# Fitting a helical minibinder to an ester cyclase

A tryptophan sits on a strand of the ester cyclase from Dehalobacterium formicoaceticum, near a leucine-rich helix and several loops. This surface is the target for a 75-residue minibinder. Every structure and outcome here is computed, and none has been tested by experiment.

Target: MTIEQNKGVIRDLIEENSVDGIDELCALNFVGHLPYFPVPVGKAEFLEFAKMLFTAFPDLNHDIEFQVAENDIVTSCINVSGTHLGEFKVGENEGIPATGNKVEFYDLLIARMENGKAVEIWAQLDALGLLRQLGAPFLK

Starting binder: MDPAVELMEEFKKDQLKAYKKLADEYLKDKENNKKYISEEAKEEIKELKKKFKETDNIFEAMGYIFKIMAILEAQ

In silico complex, binder last:
Amino acid sequence: MTIEQNKGVIRDLIEENSVDGIDELCALNFVGHLPYFPVPVGKAEFLEFAKMLFTAFPDLNHDIEFQVAENDIVTSCINVSGTHLGEFKVGENEGIPATGNKVEFYDLLIARMENGKAVEIWAQLDALGLLRQLGAPFLK
Amino acid sequence: MDPAVELMEEFKKDQLKAYKKLADEYLKDKENNKKYISEEAKEEIKELKKKFKETDNIFEAMGYIFKIMAILEAQ
Repeated sequence: MTIEQNKGVIRDLIEENSVDGIDELCALNFVGHLPYFPVPVGKAEFLEFAKMLFTAFPDLNHDIEFQVAENDIVTSCINVSGTHLGEFKVGENEGIPATGNKVEFYDLLIARMENGKAVEIWAQLDALGLLRQLGAPFLK
Repeated sequence: MDPAVELMEEFKKDQLKAYKKLADEYLKDKENNKKYISEEAKEEIKELKKKFKETDNIFEAMGYIFKIMAILEAQ
């Protein structure tokens, strides 16, 4: 696969931002290093997390600011936005009940590609900034 | 390991540590300023604090804090 083809696959994965997109464009042996989990997760956990995100933010939108790629690596800088209209739940607790707050933050996503699919990703975001926008009582 | 990936993992850990420190100080202040907290509420808060201290997930930690605050406000 060419660098431009790999960038296109990751752009589709990010912009579709859907269960079907993850299922199609992530490899069966996918490994995700996500800021929402303390350990790496597989494809099934990533799919379940995506479902939770759409529950929490039904209008979730990803706008790619730029992509760079080298060899089998694609890096994307993403502006993420949405309205907190459902429970944002990670782990065993009920999570953060809907606040009605609008959120906007940047996500940095590094993907390793193999045969036109994402086999491994690393993502990071300003978690304290997101928590502040969700109304954490002691963050300003 | 790629230095950029290592830095991202350190940033995640630093954010969790900062949140836990601020949350712990906030909870101590709120509990100290409560006139009355039932024994049932104290026990429930104790269990939630245990989970809060044990989690490696900043968003899960925030969930526990929200639940503790809800219990305190109900007192």

Each variant is built from the current lead, the best design so far, and compared with it. Substitutions are always in the binder.

## Helices 1 and 3 at the target's surface

Problem: If isoleucine in place of Tyr26 were the only change, would predicted binding stay the same?

Solution: Yes, about the same, so the starting design remains the lead. On helix 1, tyrosine rests against the target's Pro137 and Phe138, while isoleucine reaches only Phe138. The ring appears dispensable here.

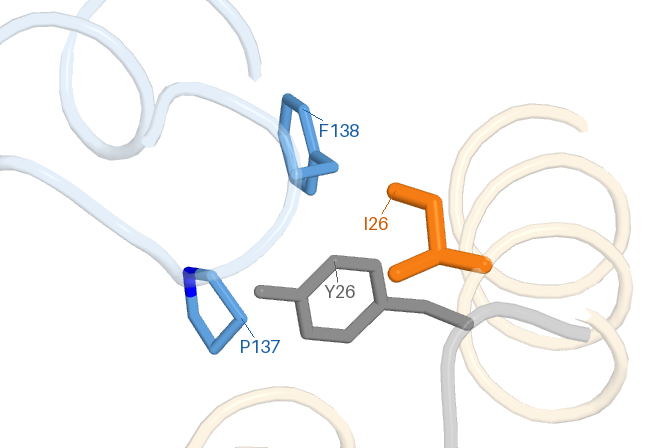
Isoleucine in place of Tyr26 beside Pro137 and Phe138, with the old side chain gray, the new one orange and target residues blue. These views use one predicted model apiece and draw its polar contacts as dashes; the text follows the consensus of the predictions, so the two can differ.

Problem: Is the binder predicted to be worse with alanine in place of Phe11, phenylalanine in place of Gln15 and phenylalanine in place of Leu22?

Solution: Yes, it is worse, and the modelled pose is unreliable. In the lead's helix 1, Phe11 touches the target's Gln124, Leu22 touches Phe138, and Gln15 hydrogen-bonds to the backbone of Leu125, Ala127 and Leu128. Phenylalanine's side chain cannot make those bonds, but no single substitution can be blamed.

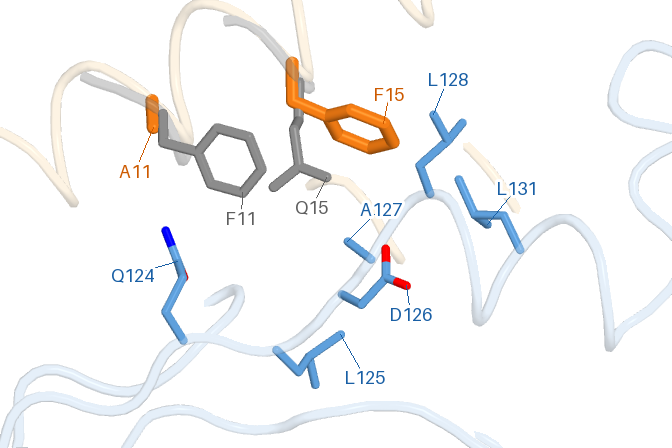
Phenylalanine in place of Gln15 and alanine in place of Phe11, with target residues Gln124 to Leu128.

Problem: True or false: leucine in place of Met62 raises predicted affinity.

Solution: False; it stays about level, and methionine is kept. From helix 3, Met62 lies against the target's Ile96, Leu131, Leu134 and Ala136. Leucine is similarly hydrophobic, but its pose is too uncertain to say what it touches.

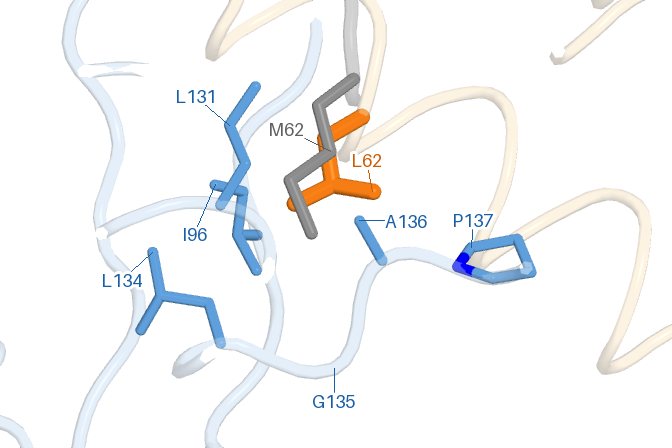
Leucine in place of Met62, near the target's Ile96, Leu131, Leu134 and Ala136.

Problem: Does leucine in place of Phe66 give the target a stronger predicted partner?

Solution: Yes, and this becomes the current lead. The helix 3 phenylalanine presses on the target's Ile96, Ala136 and Pro137, whereas leucine only grazes Ile96, Pro97 and Pro137. The binder's Met62 also gains contact with Gly135. Perhaps the smaller side chain lets the helix settle against these loops.

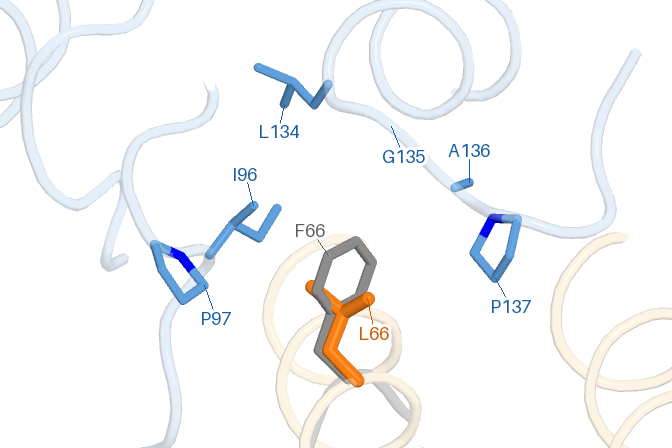
Leucine in place of Phe66, near the target's Ile96, Pro97, Ala136 and Pro137.

## The strand patch and flanking loops

Problem: With alanine in place of Met8, alanine in place of Ile65 and glutamate in place of Leu66, would predicted binding hold steady?

Solution: No, it decreases. On helix 1, Met8 covers the target's Trp122, Ala123 and Gln124; alanine retains only Gln124. On helix 3, position 65 brushes Phe138 either way, and Glu66 brings a negative charge near the target's Glu94. The binder also shifts. Lost packing and repulsion are both plausible causes.

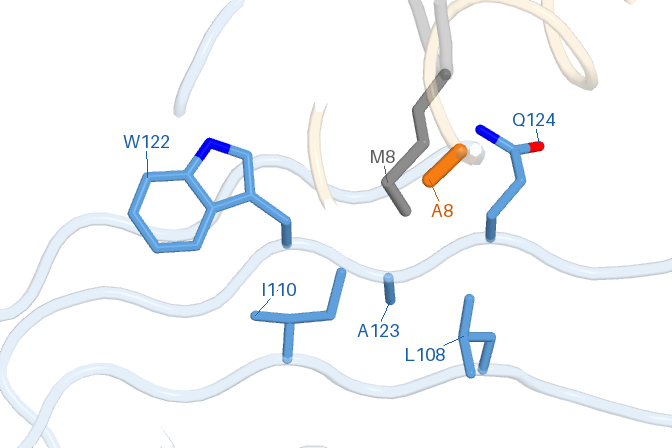
Alanine in place of Met8, facing the target's Trp122, Ala123 and Gln124.

Problem: Does tyrosine in place of Lys67 make a worse predicted binder?

Solution: Yes, it does. This helix 3 lysine forms a salt bridge with the target's Glu94, while tyrosine finds no lasting contact. The acidic loop residue probably favors a positive neighbor.

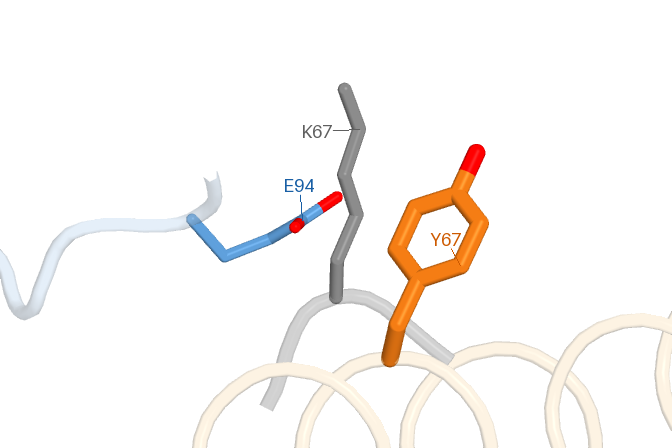
Tyrosine in place of Lys67, with the target's Glu94.

Problem: True or false: asparagine in place of Lys12 boosts predicted affinity.

Solution: False; it stays about level, and the lead is unchanged. Lys12 reaches from helix 1 to hydrogen-bond with the target's backbone at Leu34 and Phe37, and touches Pro35. The shorter asparagine merely skims Pro35 and Gln124. Evidently a modelled hydrogen bond need not be essential.

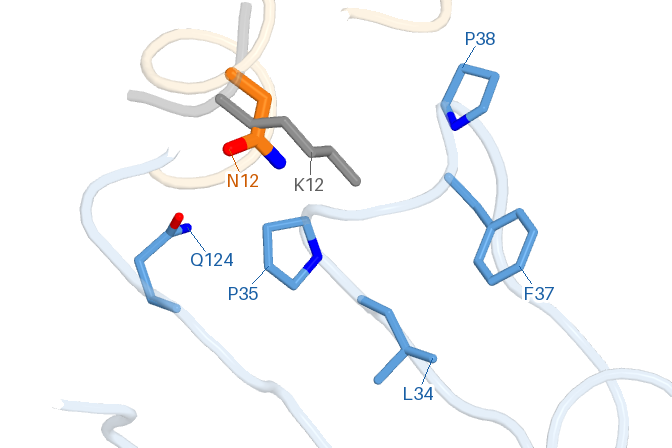
Asparagine in place of Lys12, near the target's Leu34, Pro35, Phe37 and Gln124.

## Around the target's helix and neighboring strands

Problem: Is the target predicted to gain a stronger partner from leucine in place of Gln15?

Solution: No, a far weaker one, with no dependable pose. Glutamine's amide bonds to the target's backbone at Leu125, Ala127 and Leu128, where a helix begins. Backbone groups at a helix end lack their usual partners, and leucine likely leaves them unsatisfied.

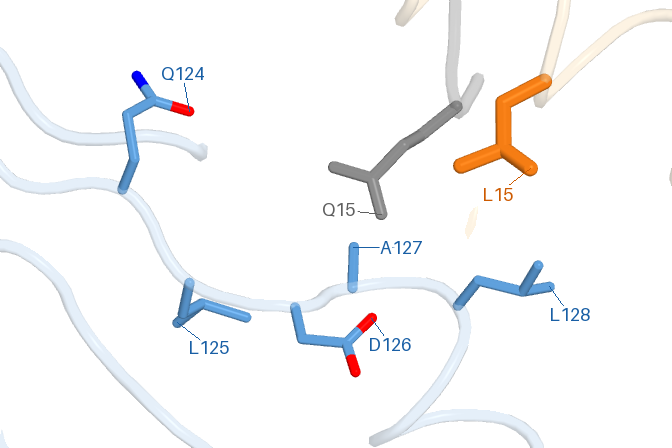
Leucine in place of Gln15, with target residues Gln124 to Leu128.

Problem: Would isoleucine in place of Met8 leave predicted binding unchanged?

Solution: No, it decreases. Isoleucine keeps the packing and backbone hydrogen bond with the target's Gln124, but loses Trp122 and Ala123. Shorter and branched near the backbone, it seems unable to match methionine's reach across the strand.

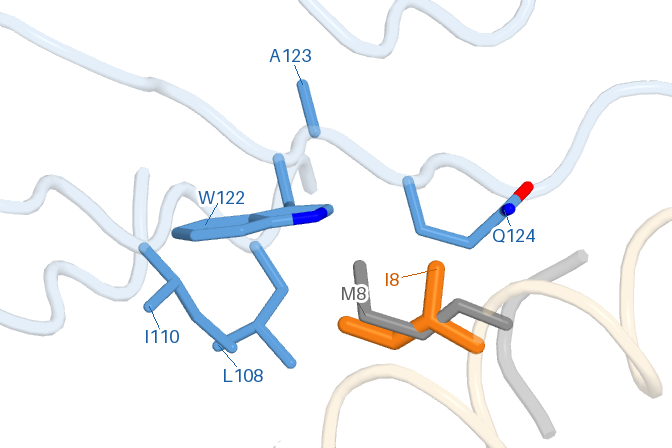
Isoleucine in place of Met8, facing the target's Trp122, Ala123 and Gln124.

Problem: Is predicted binding worse with asparagine in place of Gln15?

Solution: Yes, it is worse. Asparagine has the same amide on a side chain one carbon shorter. It makes only faint contact with the target's Ala127 and Leu128, and the hydrogen bonds disappear. Length apparently matters along with polarity.

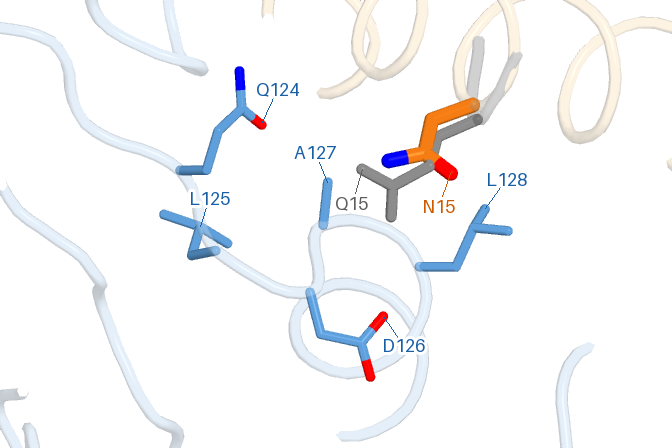
Asparagine in place of Gln15, with target residues Gln124 to Leu128.

Problem: True or false: histidine in place of Met62 increases predicted affinity.

Solution: True, by a large margin, making this the current lead. Histidine keeps the target's Ile96, Leu131 and Ala136 but gives up Leu134 and Gly135. Elsewhere, the binder's Asn57, Phe59 and Ile65 pick up Pro38, Val90 and Phe138, respectively. A flat ring may seat helix 3 better than methionine or leucine, though the contacts do not fully explain so large a gain.

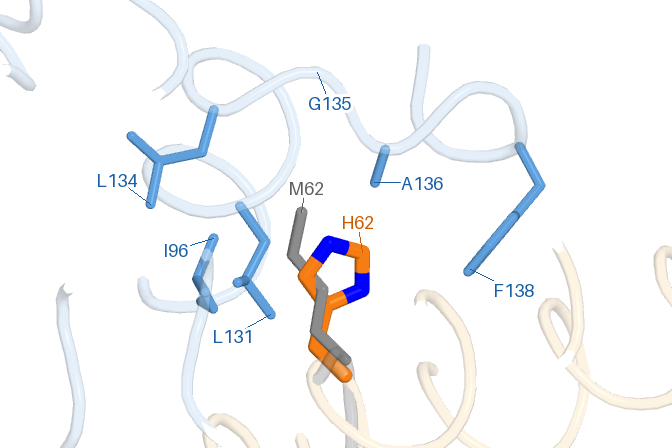
Histidine in place of Met62, near the target's Ile96, Leu131 and Ala136.

## The Trp122 face and the binder's periphery

Problem: Does phenylalanine in place of Met8 offer the target a stronger predicted partner?

Solution: No, a weaker one. The ring meets the target's Ile110 and Trp122, and the backbone hydrogen bond to Gln124 survives, but methionine's packing on Ala123 and Gln124 is lost. In this setting, the exchange seems a poor one.

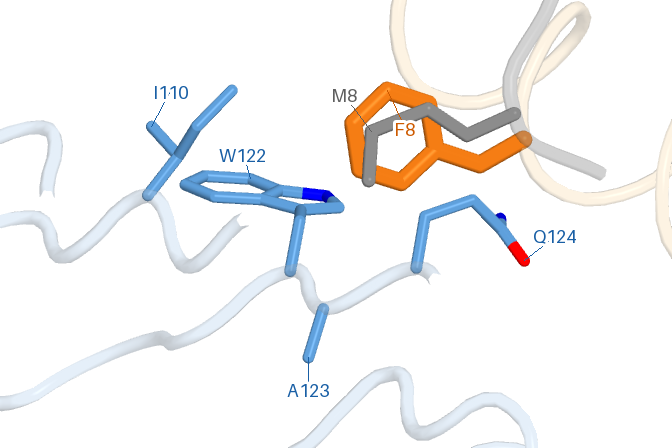
Phenylalanine in place of Met8, with the target's Ile110, Trp122, Ala123 and Gln124.

Problem: Would predicted binding stay the same with phenylalanine in place of Met8, leucine in place of Lys30 and lysine in place of Ala70?

Solution: No, it increases, and all three enter the current lead. Phe8 now spans the target's Leu108, Ile110, Trp122, Ala123 and Gln124. On helix 3, Lys70 forms a salt bridge with Glu94, where alanine had no steady contact. Position 30, on helix 1, has none before or after. The binder's Asn57 also gains backbone bonds to Pro35 and Phe37, while Lys12 lets go of that loop. Since Phe8 alone is unfavorable, the gain depends on one or both companions, whose roles cannot be separated.

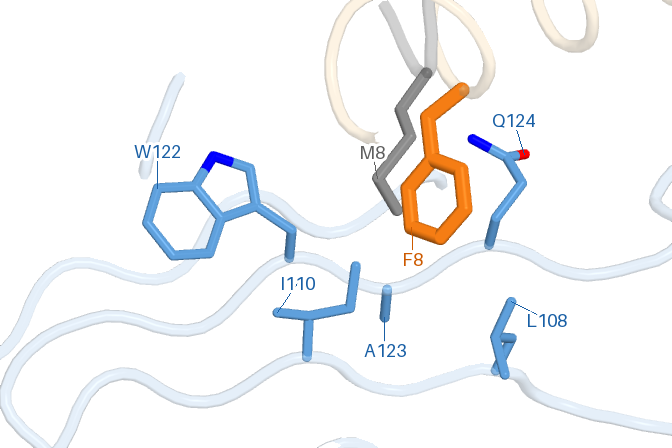
Phenylalanine in place of Met8, with the target's Leu108, Ile110, Trp122, Ala123 and Gln124.

## Leu128 and the Tyr36 loop

Problem: Is the binder expected to be worse with leucine in place of Ala18?

Solution: Yes, far worse. On helix 1, alanine just brushes the target's Leu128, and leucine packs against it. Yet the binder's Phe8 loses Leu108, and Asn57 loses its bonds to Pro35 and Phe37. The extra bulk may wedge the helix out of its best position.

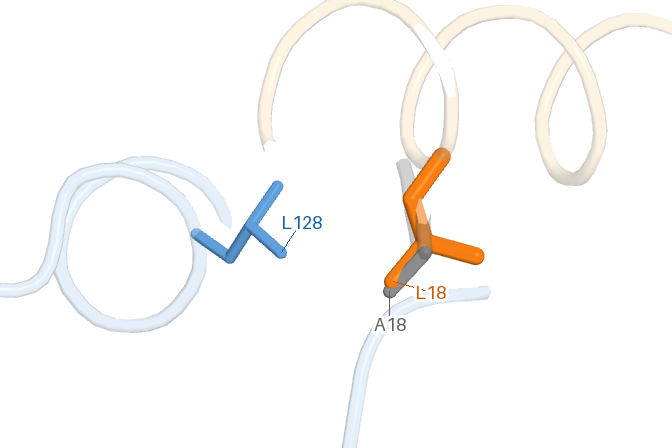
Leucine in place of Ala18, beside the target's Leu128.

Problem: True or false: leucine in place of Phe8, leucine in place of Tyr26 and isoleucine in place of Phe59 together raise predicted affinity.

Solution: False; it falls sharply. Leu8 hardly reaches the target's Trp122 and Gln124, and Leu26 keeps Phe138 but loses Pro137. On helix 3, Phe59 links Pro35, Tyr36 and Phe88 with Ala127, Leu130 and Leu131; isoleucine keeps Tyr36 and Phe88 but leaves that helix for Lys89, Val90 and Ile96. The binder shifts, perhaps for want of its rings, though the substitutions are not tested separately.

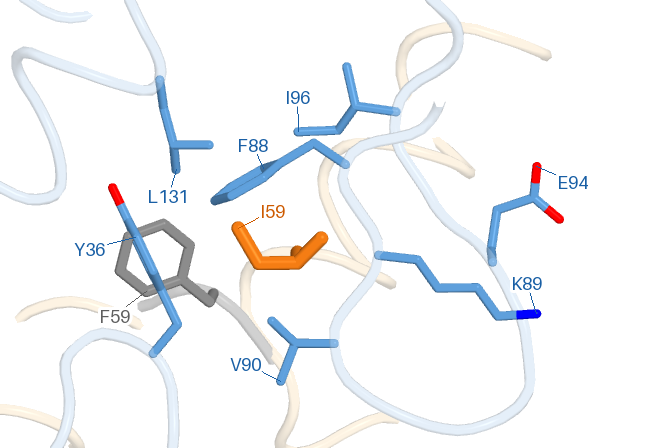
Isoleucine in place of Phe59, near the target's Tyr36, Phe88, Val90, Ile96 and Leu131.

Problem: Do isoleucine in place of Gln15, glutamate in place of Asn57 and leucine in place of Glu60 make a stronger predicted partner?

Solution: No, a far weaker one. Ile15 touches the target's Leu128 without glutamine's hydrogen bonds. In the loop before helix 3, Glu57 loses asparagine's bonds to Pro35 and Phe37 and only skims Tyr36 and Val90. On helix 3, Leu60 trades light contact with Pro38 and Asn93 for packing on Val90 and Glu94. The pose moves, plausibly because polar anchors are gone, but the blame cannot be divided.

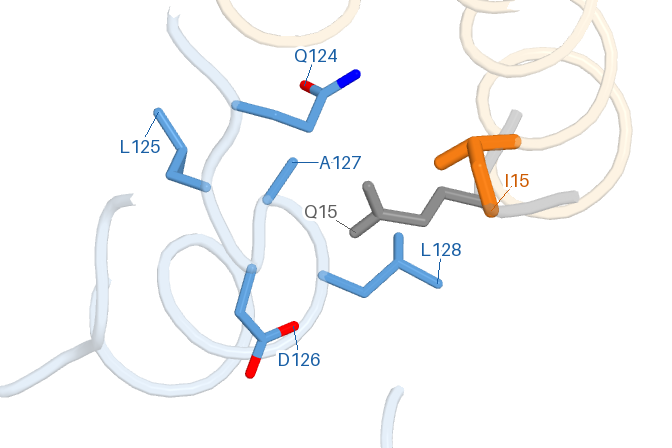
Isoleucine in place of Gln15, with target residues Gln124 to Leu128.

## The whole interface

The best design carries Phe8, Leu30, His62, Leu66 and Lys70. It is predicted to bind far better than the start, with a confidently modelled interface.

Final binder: MDPAVELFEEFKKDQLKAYKKLADEYLKDLENNKKYISEEAKEEIKELKKKFKETDNIFEAHGYILKIMKILEAQ

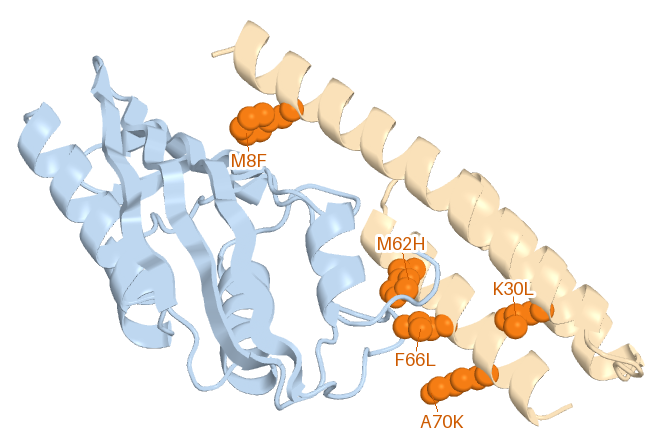
The final complex, with the target pale blue, the binder pale orange and side chains that differ from the start as orange spheres.

The predictions favor glutamine at binder position 15, long and polar enough to bond with the target's backbone at Leu125, Ala127 and Leu128. Hydrophobic packing surrounds it, with the binder's Tyr19 on Leu128, Leu131 and Phe138, and its Phe59 between Tyr36 and the target's helix. The binder's Asn57 holds the Pro35 loop, although neither it nor Phe59 is varied alone.

Position 8 appears to need broad coverage from Trp122 to Gln124, supplied by methionine, or by phenylalanine when Leu30 and Lys70 accompany it. On helix 3, the models prefer histidine at 62, leucine over phenylalanine at 66, and lysine facing the target's Glu94. Positions 12 and 26 each tolerate a smaller residue. The predictions argue against a shorter or nonpolar side chain at 15, isoleucine at 8, tyrosine at 67 and added bulk at 18.